# A nanobody against a DUF2007 domain-containing protein

The target was a DUF2007 domain-containing protein from Flavobacteriales.

Target sequence: MNQDYILVYEGSLVYSNRIANELISKKINPIVKNTSESARLAGFGIVNEQIIRIFVHLDELVLSKKIIKNLEI

Starting nanobody (VHH), numbered sequentially along the chain: QVKLQESGGGLVQPGGSLRLSCASSVPIIIFSNLGWYRQAPGKQRELVAGIGLLDNIRYADSVKGRFTISRDDAKNTVFLQMNSLTTEDTAVYYCNARRDYERSVENYWGQGTQVTVSS

The predicted pose of the binder on its target:
């Protein structure tokens, strides 16, 4: 359906927030999705694991990847 | 249409080297994952080397230190440098590229190139 948007990051909530904020500060409007994955119990009580995926428009792909790389995460 | 074409396979003696190339008909920057897989007769296809998001690189344990994956975005090509080859590296080697859209995934495969390590 929305095949103009391409995955540029998949990972933790913390890093995804940094990436999304930096992209937005550069006037790039990413699509941010939380995958429906959770780990309910993992030895330290209840652990919720979130995998966040960030997509950008094809027109912003090259710039977006450069911005993300410069964050060195 | 995305097309991937491998080249560089062949017959080589143990201890020798080969360099595989995978040419893409489209810019390779659009892919979230690029990689090389191999399949020996009677075995399942296995990951050899991959480049993922943020250009992180992974290798199968059996090839670490001997094989090097790299990419050239200007040439739309992915490479696999294979050194110190053994007979256990004999397989058909396939190039793979993955592109993730918001609601779908596309995987593209080349036709493969034969690597045979034999004295």
């Amino acid at each position: 359906m929305n095949q103009d948007y391409i995955l540029v990051y998949e990972g933790s909530l913390v890093y995804s927030n940094r990436i999304a904020n930096e992209l937005i500060s550069k006037k790039i409007n990413p699509i941010v999705k939380n995958t429906s994955e959770s780990a309910r119990l993992a030895g330290f009580g209840i652990v919720n694991e979130q995998i966040i995926r960030i997509f950008v428009h094809l027109d912003e792909l090259v710039l977006s990847k450069k911005i993300i790389k410069n964050l060195e995460i | 249409q995305v097309k991937l074409q491998e080249s560089g396979g062949g017959l080589v003696q143990p201890g020798g080297s080969l360099r595989l190339s995978c040419a893409s008909s489209v810019p390779i920057i659009i892919f979230s994952n690029l990689g090389w897989y191999r399949q020996a007769p009677g075995k399942q296809r296995e990951l050899v080397a991959g480049i993922g998001l943020l250009d992180n690189i992974r290798y199968a344990d059996s090839v670490k230190g001997r094989f090097t994956i790299s990419r050239d975005d200007a040439k739309n090509t992915v490479f696999l440098q294979m050194n110190s080859l053994t007979t256990e590296d004999t397989a058909v080697y396939y190039c793979n590229a993955r592109r993730d859209y918001e609601r779908s995934v596309e995987n593209y495969w080349g036709q493969g190139t034969q690597v045979t390590v034999s004295s």

The structures and binding effects described here, however reasonable they look, were only computed and not measured.

## CDR1 and CDR3 at the target's helix and strand

The first step, I29->T in the binder's CDR1, was expected to reduce affinity. Isoleucine had rested against V62 and K65 on a target helix. Threonine kept the backbone hydrogen bond to K65 but lost the side-chain packing, probably because it is smaller and more polar. A new backbone hydrogen bond between binder E102 and target Y5 did not compensate, and the starting design remained the running best.

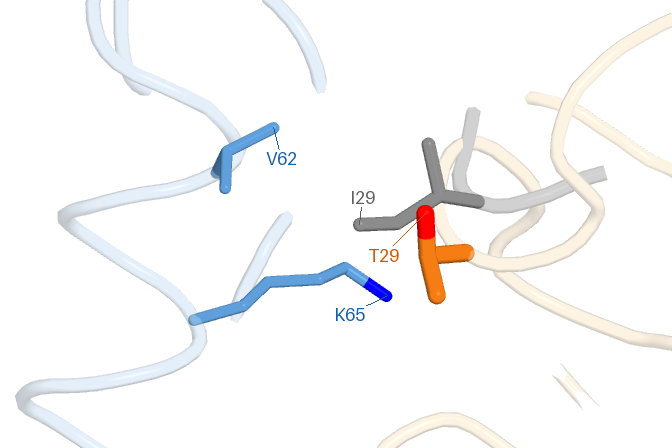
I29->T beside target V62 and K65, with the old side chain in gray, the new one in orange and target residues in blue. In every panel, a dashed line is a polar contact in that particular model; some don't hold up in repeat predictions, and the text doesn't count them.

With D100->L in CDR3, predicted affinity decreased. Aspartate had packed against L7 on a target strand, paired with its backbone and formed a salt bridge to target R53. Leucine preserved the L7 contacts but had no charge to offer the arginine. Binder I29 also lost its hydrogen bond, and binder E102 its contact with target I31, so the cost may have been spread across the interface.

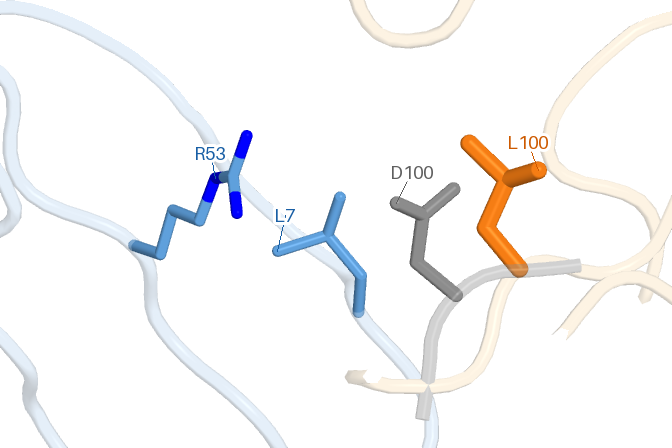
D100->L with target L7 and R53.

## CDR2 between strand and helix

Next came L53->Y in the binder's CDR2, which was expected to lower affinity. Leucine had lain along target L7, V8 and Y9. Tyrosine reached E10 as well, but the binder shifted. Although binder D73 gained a salt bridge to target K69, I29 lost its hydrogen bond to target K65 and Y101 left target Q3. The ring may have been too bulky for the original placement.

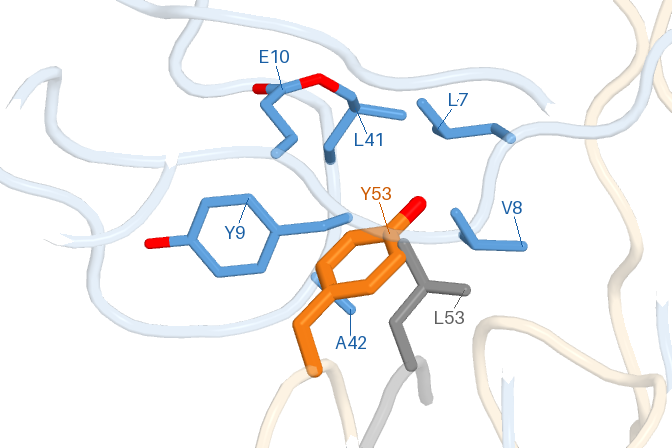
L53->Y with target L7, V8, Y9 and E10.

Predicted affinity also decreased with D55->L. The binder's aspartate had formed a salt bridge with K69 on the target helix, whereas leucine found no stable partner. A hydrocarbon side chain cannot pair with the charged tip of a lysine, which likely explained the loss.

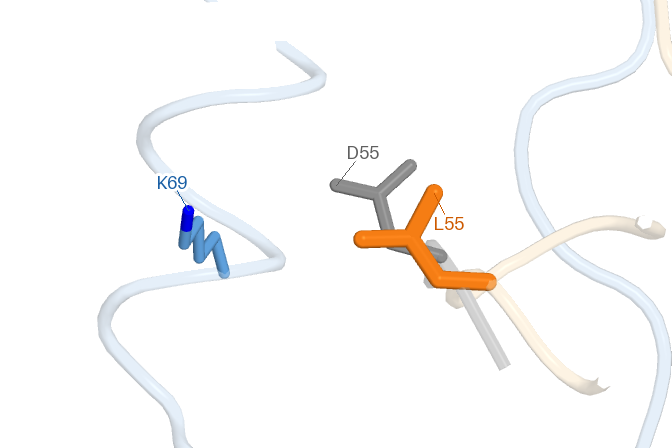
D55->L near target K69.

The neighboring change, L54->F, was expected to reduce affinity. Leucine had touched target Y9 and I73, while phenylalanine touched Y9 and I68. The binder moved, and its E102 lost contact with target F55. The site stayed hydrophobic, so the ring's size or shape was the more likely problem.

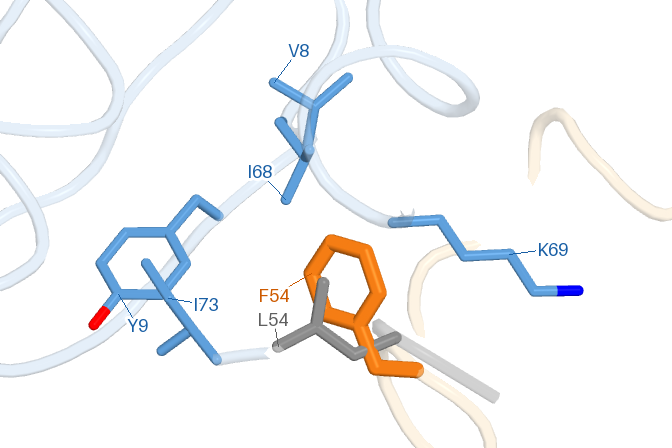
L54->F among target Y9, I68 and I73.

For D55->G, predicted affinity decreased. Glycine, like leucine, gave up the salt bridge to target K69 and made no lasting contact, although binder E102 gained a backbone hydrogen bond to target Y5. Similar results from such different replacements pointed to the missing negative charge as the common cause.

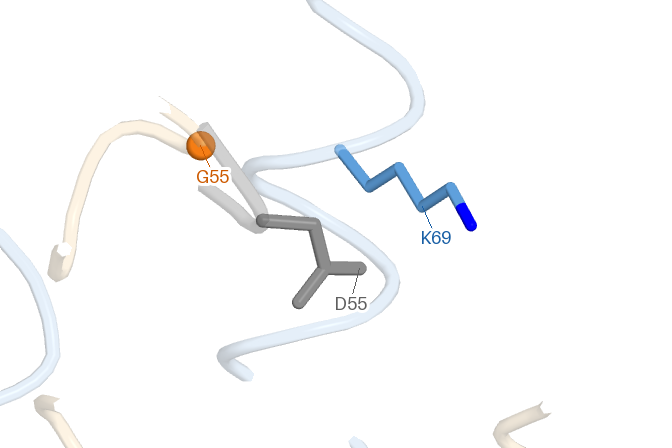
D55->G near target K69.

L53->N was expected to weaken binding. Asparagine formed a hydrogen bond to target K65 but abandoned the packing against L7, V8 and Y9. Taken with tyrosine, this suggested that the strand suited a medium-sized nonpolar side chain, and that a polar contact was a poor trade for it. The starting design was still the running best.

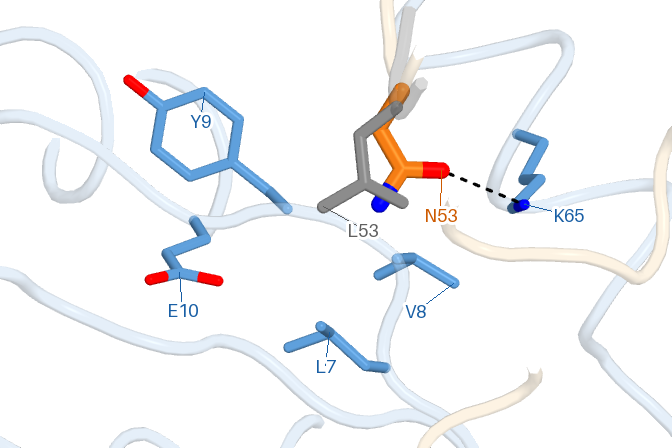
L53->N with target L7, V8, Y9 and K65.

With N56->R, also in CDR2, predicted affinity increased. Asparagine had made no consistent contact, and arginine only grazed target E10. Its long, positive side chain may have been attracted to the glutamate, though no salt bridge was seen. Binder R98 also no longer sat close to target R53, which may have eased repulsion between the two arginines. This design became the running best, and the following steps carried R56.

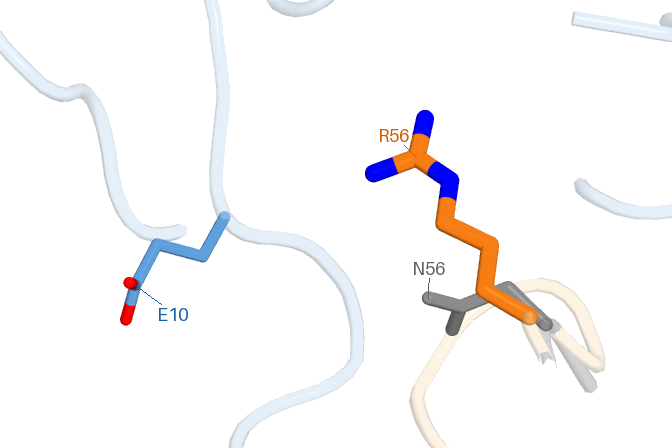
N56->R near target E10.

## Contacts around target K65 and L7

In CDR1, F31->L was expected to reduce affinity. In the running best, the backbone of binder F31 had formed a hydrogen bond to target K65, whereas leucine merely brushed that lysine. Since the lost bond belonged to the backbone, any side-chain effect was probably indirect, perhaps through the shape of the loop.

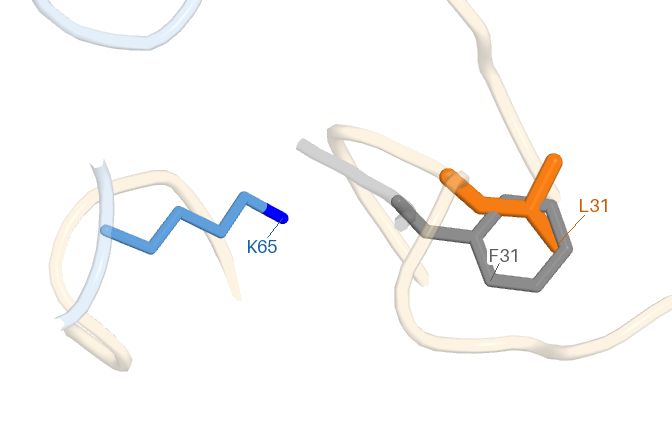
F31->L beside target K65.

Predicted affinity decreased when the binder received D100->T. Threonine kept both the backbone hydrogen bond and the packing with target L7. Aspartate had shown no salt bridge to target R53 in this running best, so the visible contacts did not explain the result. A looser attraction between the acid and the nearby arginine may still have mattered.

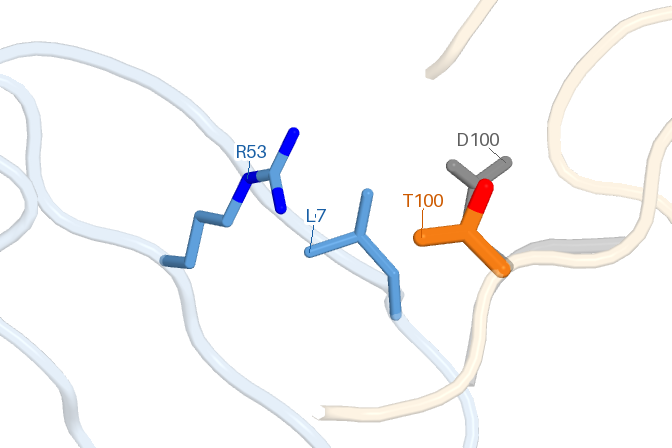
D100->T with target L7 and R53.

D100->L, now tried alongside R56, was expected to reduce affinity sharply. The contacts with target L7 survived again, but binder I29 lost its packing against target K65, and binder E102 against target I31. Both leucine steps had thus disturbed contacts in CDR1 and CDR3, suggesting that aspartate helped to seat the binder as a whole.

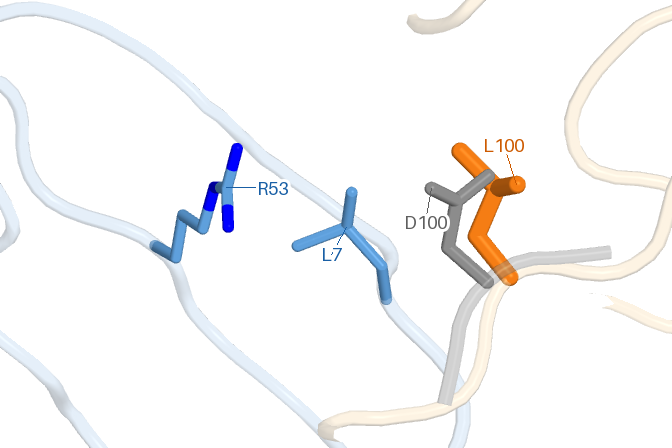
D100->L in the R56 design, with target L7 and R53.

I29->M left predicted affinity essentially unchanged. Methionine kept the contact with target V62 and the backbone hydrogen bond to K65, while its packing moved from K65 to K66. Unlike threonine, it apparently offered enough nonpolar surface to cover the helix. It brought no advantage, so the running best kept I29.

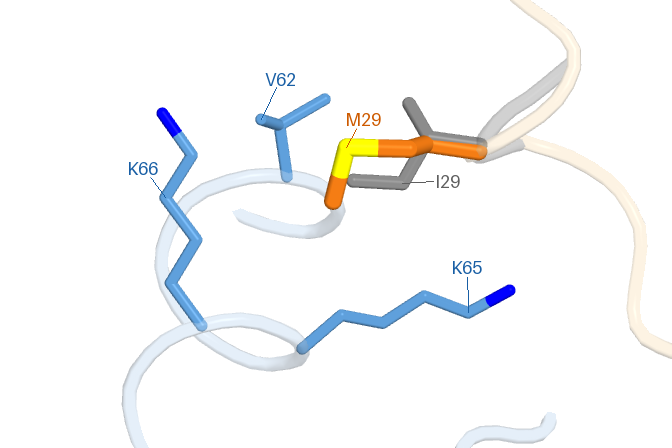
I29->M with target V62, K65 and K66.

F31->E likewise had little effect on predicted affinity. Glutamate lay against target L61, the hydrogen bond from position 31 to target K65 disappeared, and the binder shifted. Binder I29 lost its helix contacts, while the backbones of binder I30 and L53 took over hydrogen bonding to K65. These gains may have balanced the losses, a compensation not seen with leucine at position 31. The change was not kept.

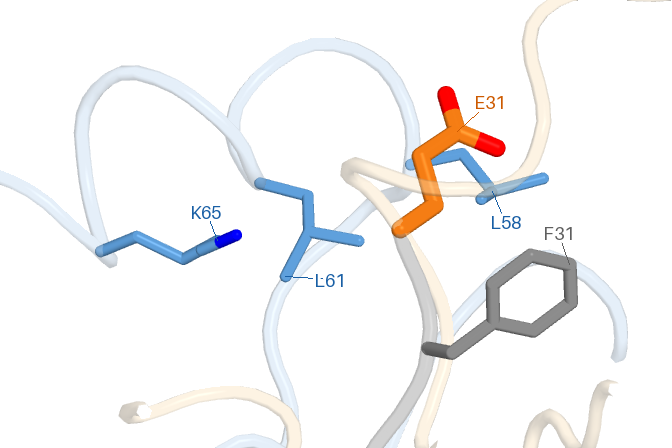
F31->E with target L58, L61 and K65.

## CDR3 along the target's N-terminal segment

After R103->G, predicted affinity stayed about the same. Glycine removed a positive charge from beside target K33 and lightly touched target M1. Binder E102 gained a backbone hydrogen bond to target N2 and binder S104 packed against M1, but F31 lost its bond to target K65. Relieving the repulsion gave no net benefit, possibly because glycine also loosened the loop, and R103 stayed.

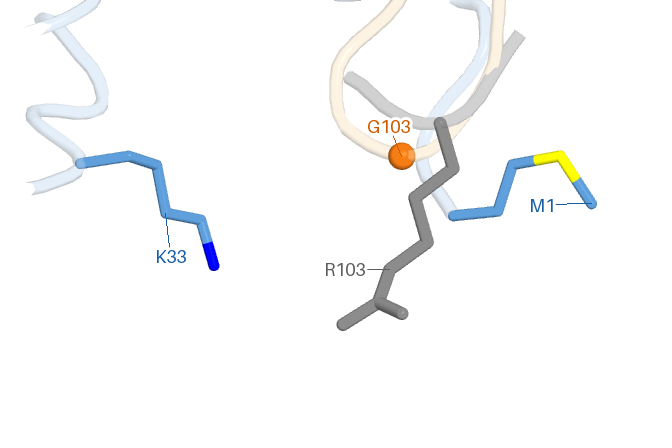
R103->G with target M1 and K33.

R99->I was expected to enhance affinity greatly. Arginine had packed against target I6, yet isoleucine made only slight contact there. Binder E106 gained a hydrogen bond to target Q3, while F31 lost its bond to target K65 and R98 moved back near target R53. These contacts hardly explained so large a gain. Isoleucine, which is β-branched and favors an extended backbone, may have steadied CDR3 along the target strand, and it avoided placing a charge beside nonpolar I6. This design became the running best.

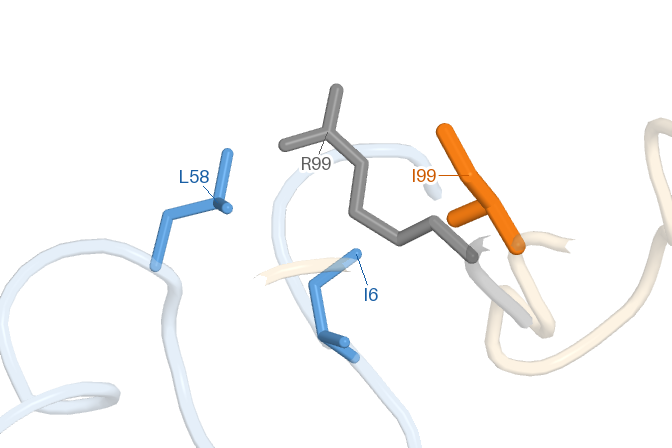
R99->I with target I6 and L58.

At the same position, I99->P caused a large decrease in predicted affinity. Proline had no steady contact with the target, and the bond from binder E106 to target Q3 vanished. New contacts from binder I29 to target L61 and from binder E102 to target Y5 did not make up for it. Proline restricts the backbone and lacks an amide hydrogen, so it may have distorted the loop just before D100 paired with the target strand. I99 was retained.

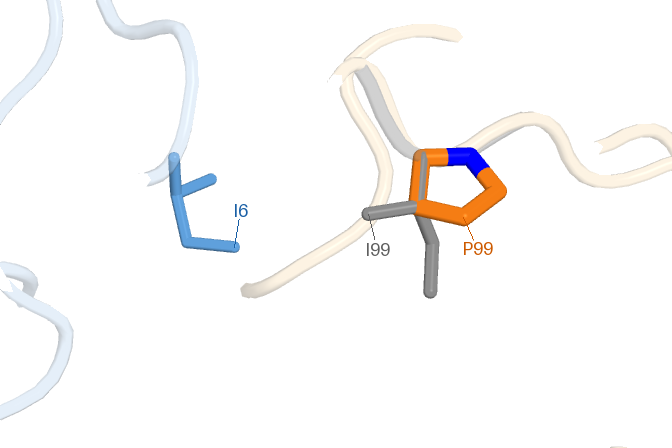
I99->P near target I6.

## The interface as a whole

The best design carried N56->R and R99->I. Its predicted affinity was far higher than that of the starting design, and its interface was modelled with confidence.

Final sequence: QVKLQESGGGLVQPGGSLRLSCASSVPIIIFSNLGWYRQAPGKQRELVAGIGLLDRIRYADSVKGRFTISRDDAKNTVFLQMNSLTTEDTAVYYCNARIDYERSVENYWGQGTQVTVSS

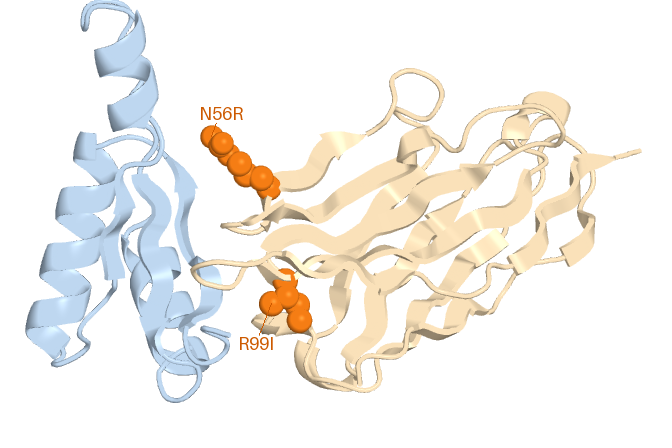
The final complex, with the target in pale blue, the binder in pale orange and side chains that differ from the start as orange spheres.

The predictions favored a binder that combined nonpolar packing with well-placed acids. On the target helix, position 29 needed a sizeable hydrophobic side chain, isoleucine or methionine, against V62, and D55 supplied the negative charge for target K69. Leucine was preferred at binder position 53, along target L7 to E10, and at 54, against target Y9 and I68. In CDR3, D100 paired with the backbone of target L7 and formed a salt bridge to target R53. Binder I30 on target L61, Y101 on target Q3 and I6, and E102 against target I31, K33 and F55 also contributed contacts, though none was varied.

The gains came from positions that hardly touched the target, with arginine favored at 56, near target E10, and isoleucine at 99, near target I6. The predictions argued against removing the acids at binder positions 55 and 100, placing aromatic rings at 53 or 54, using small polar residues at 29 or 53, and introducing leucine at 31 or proline at 99.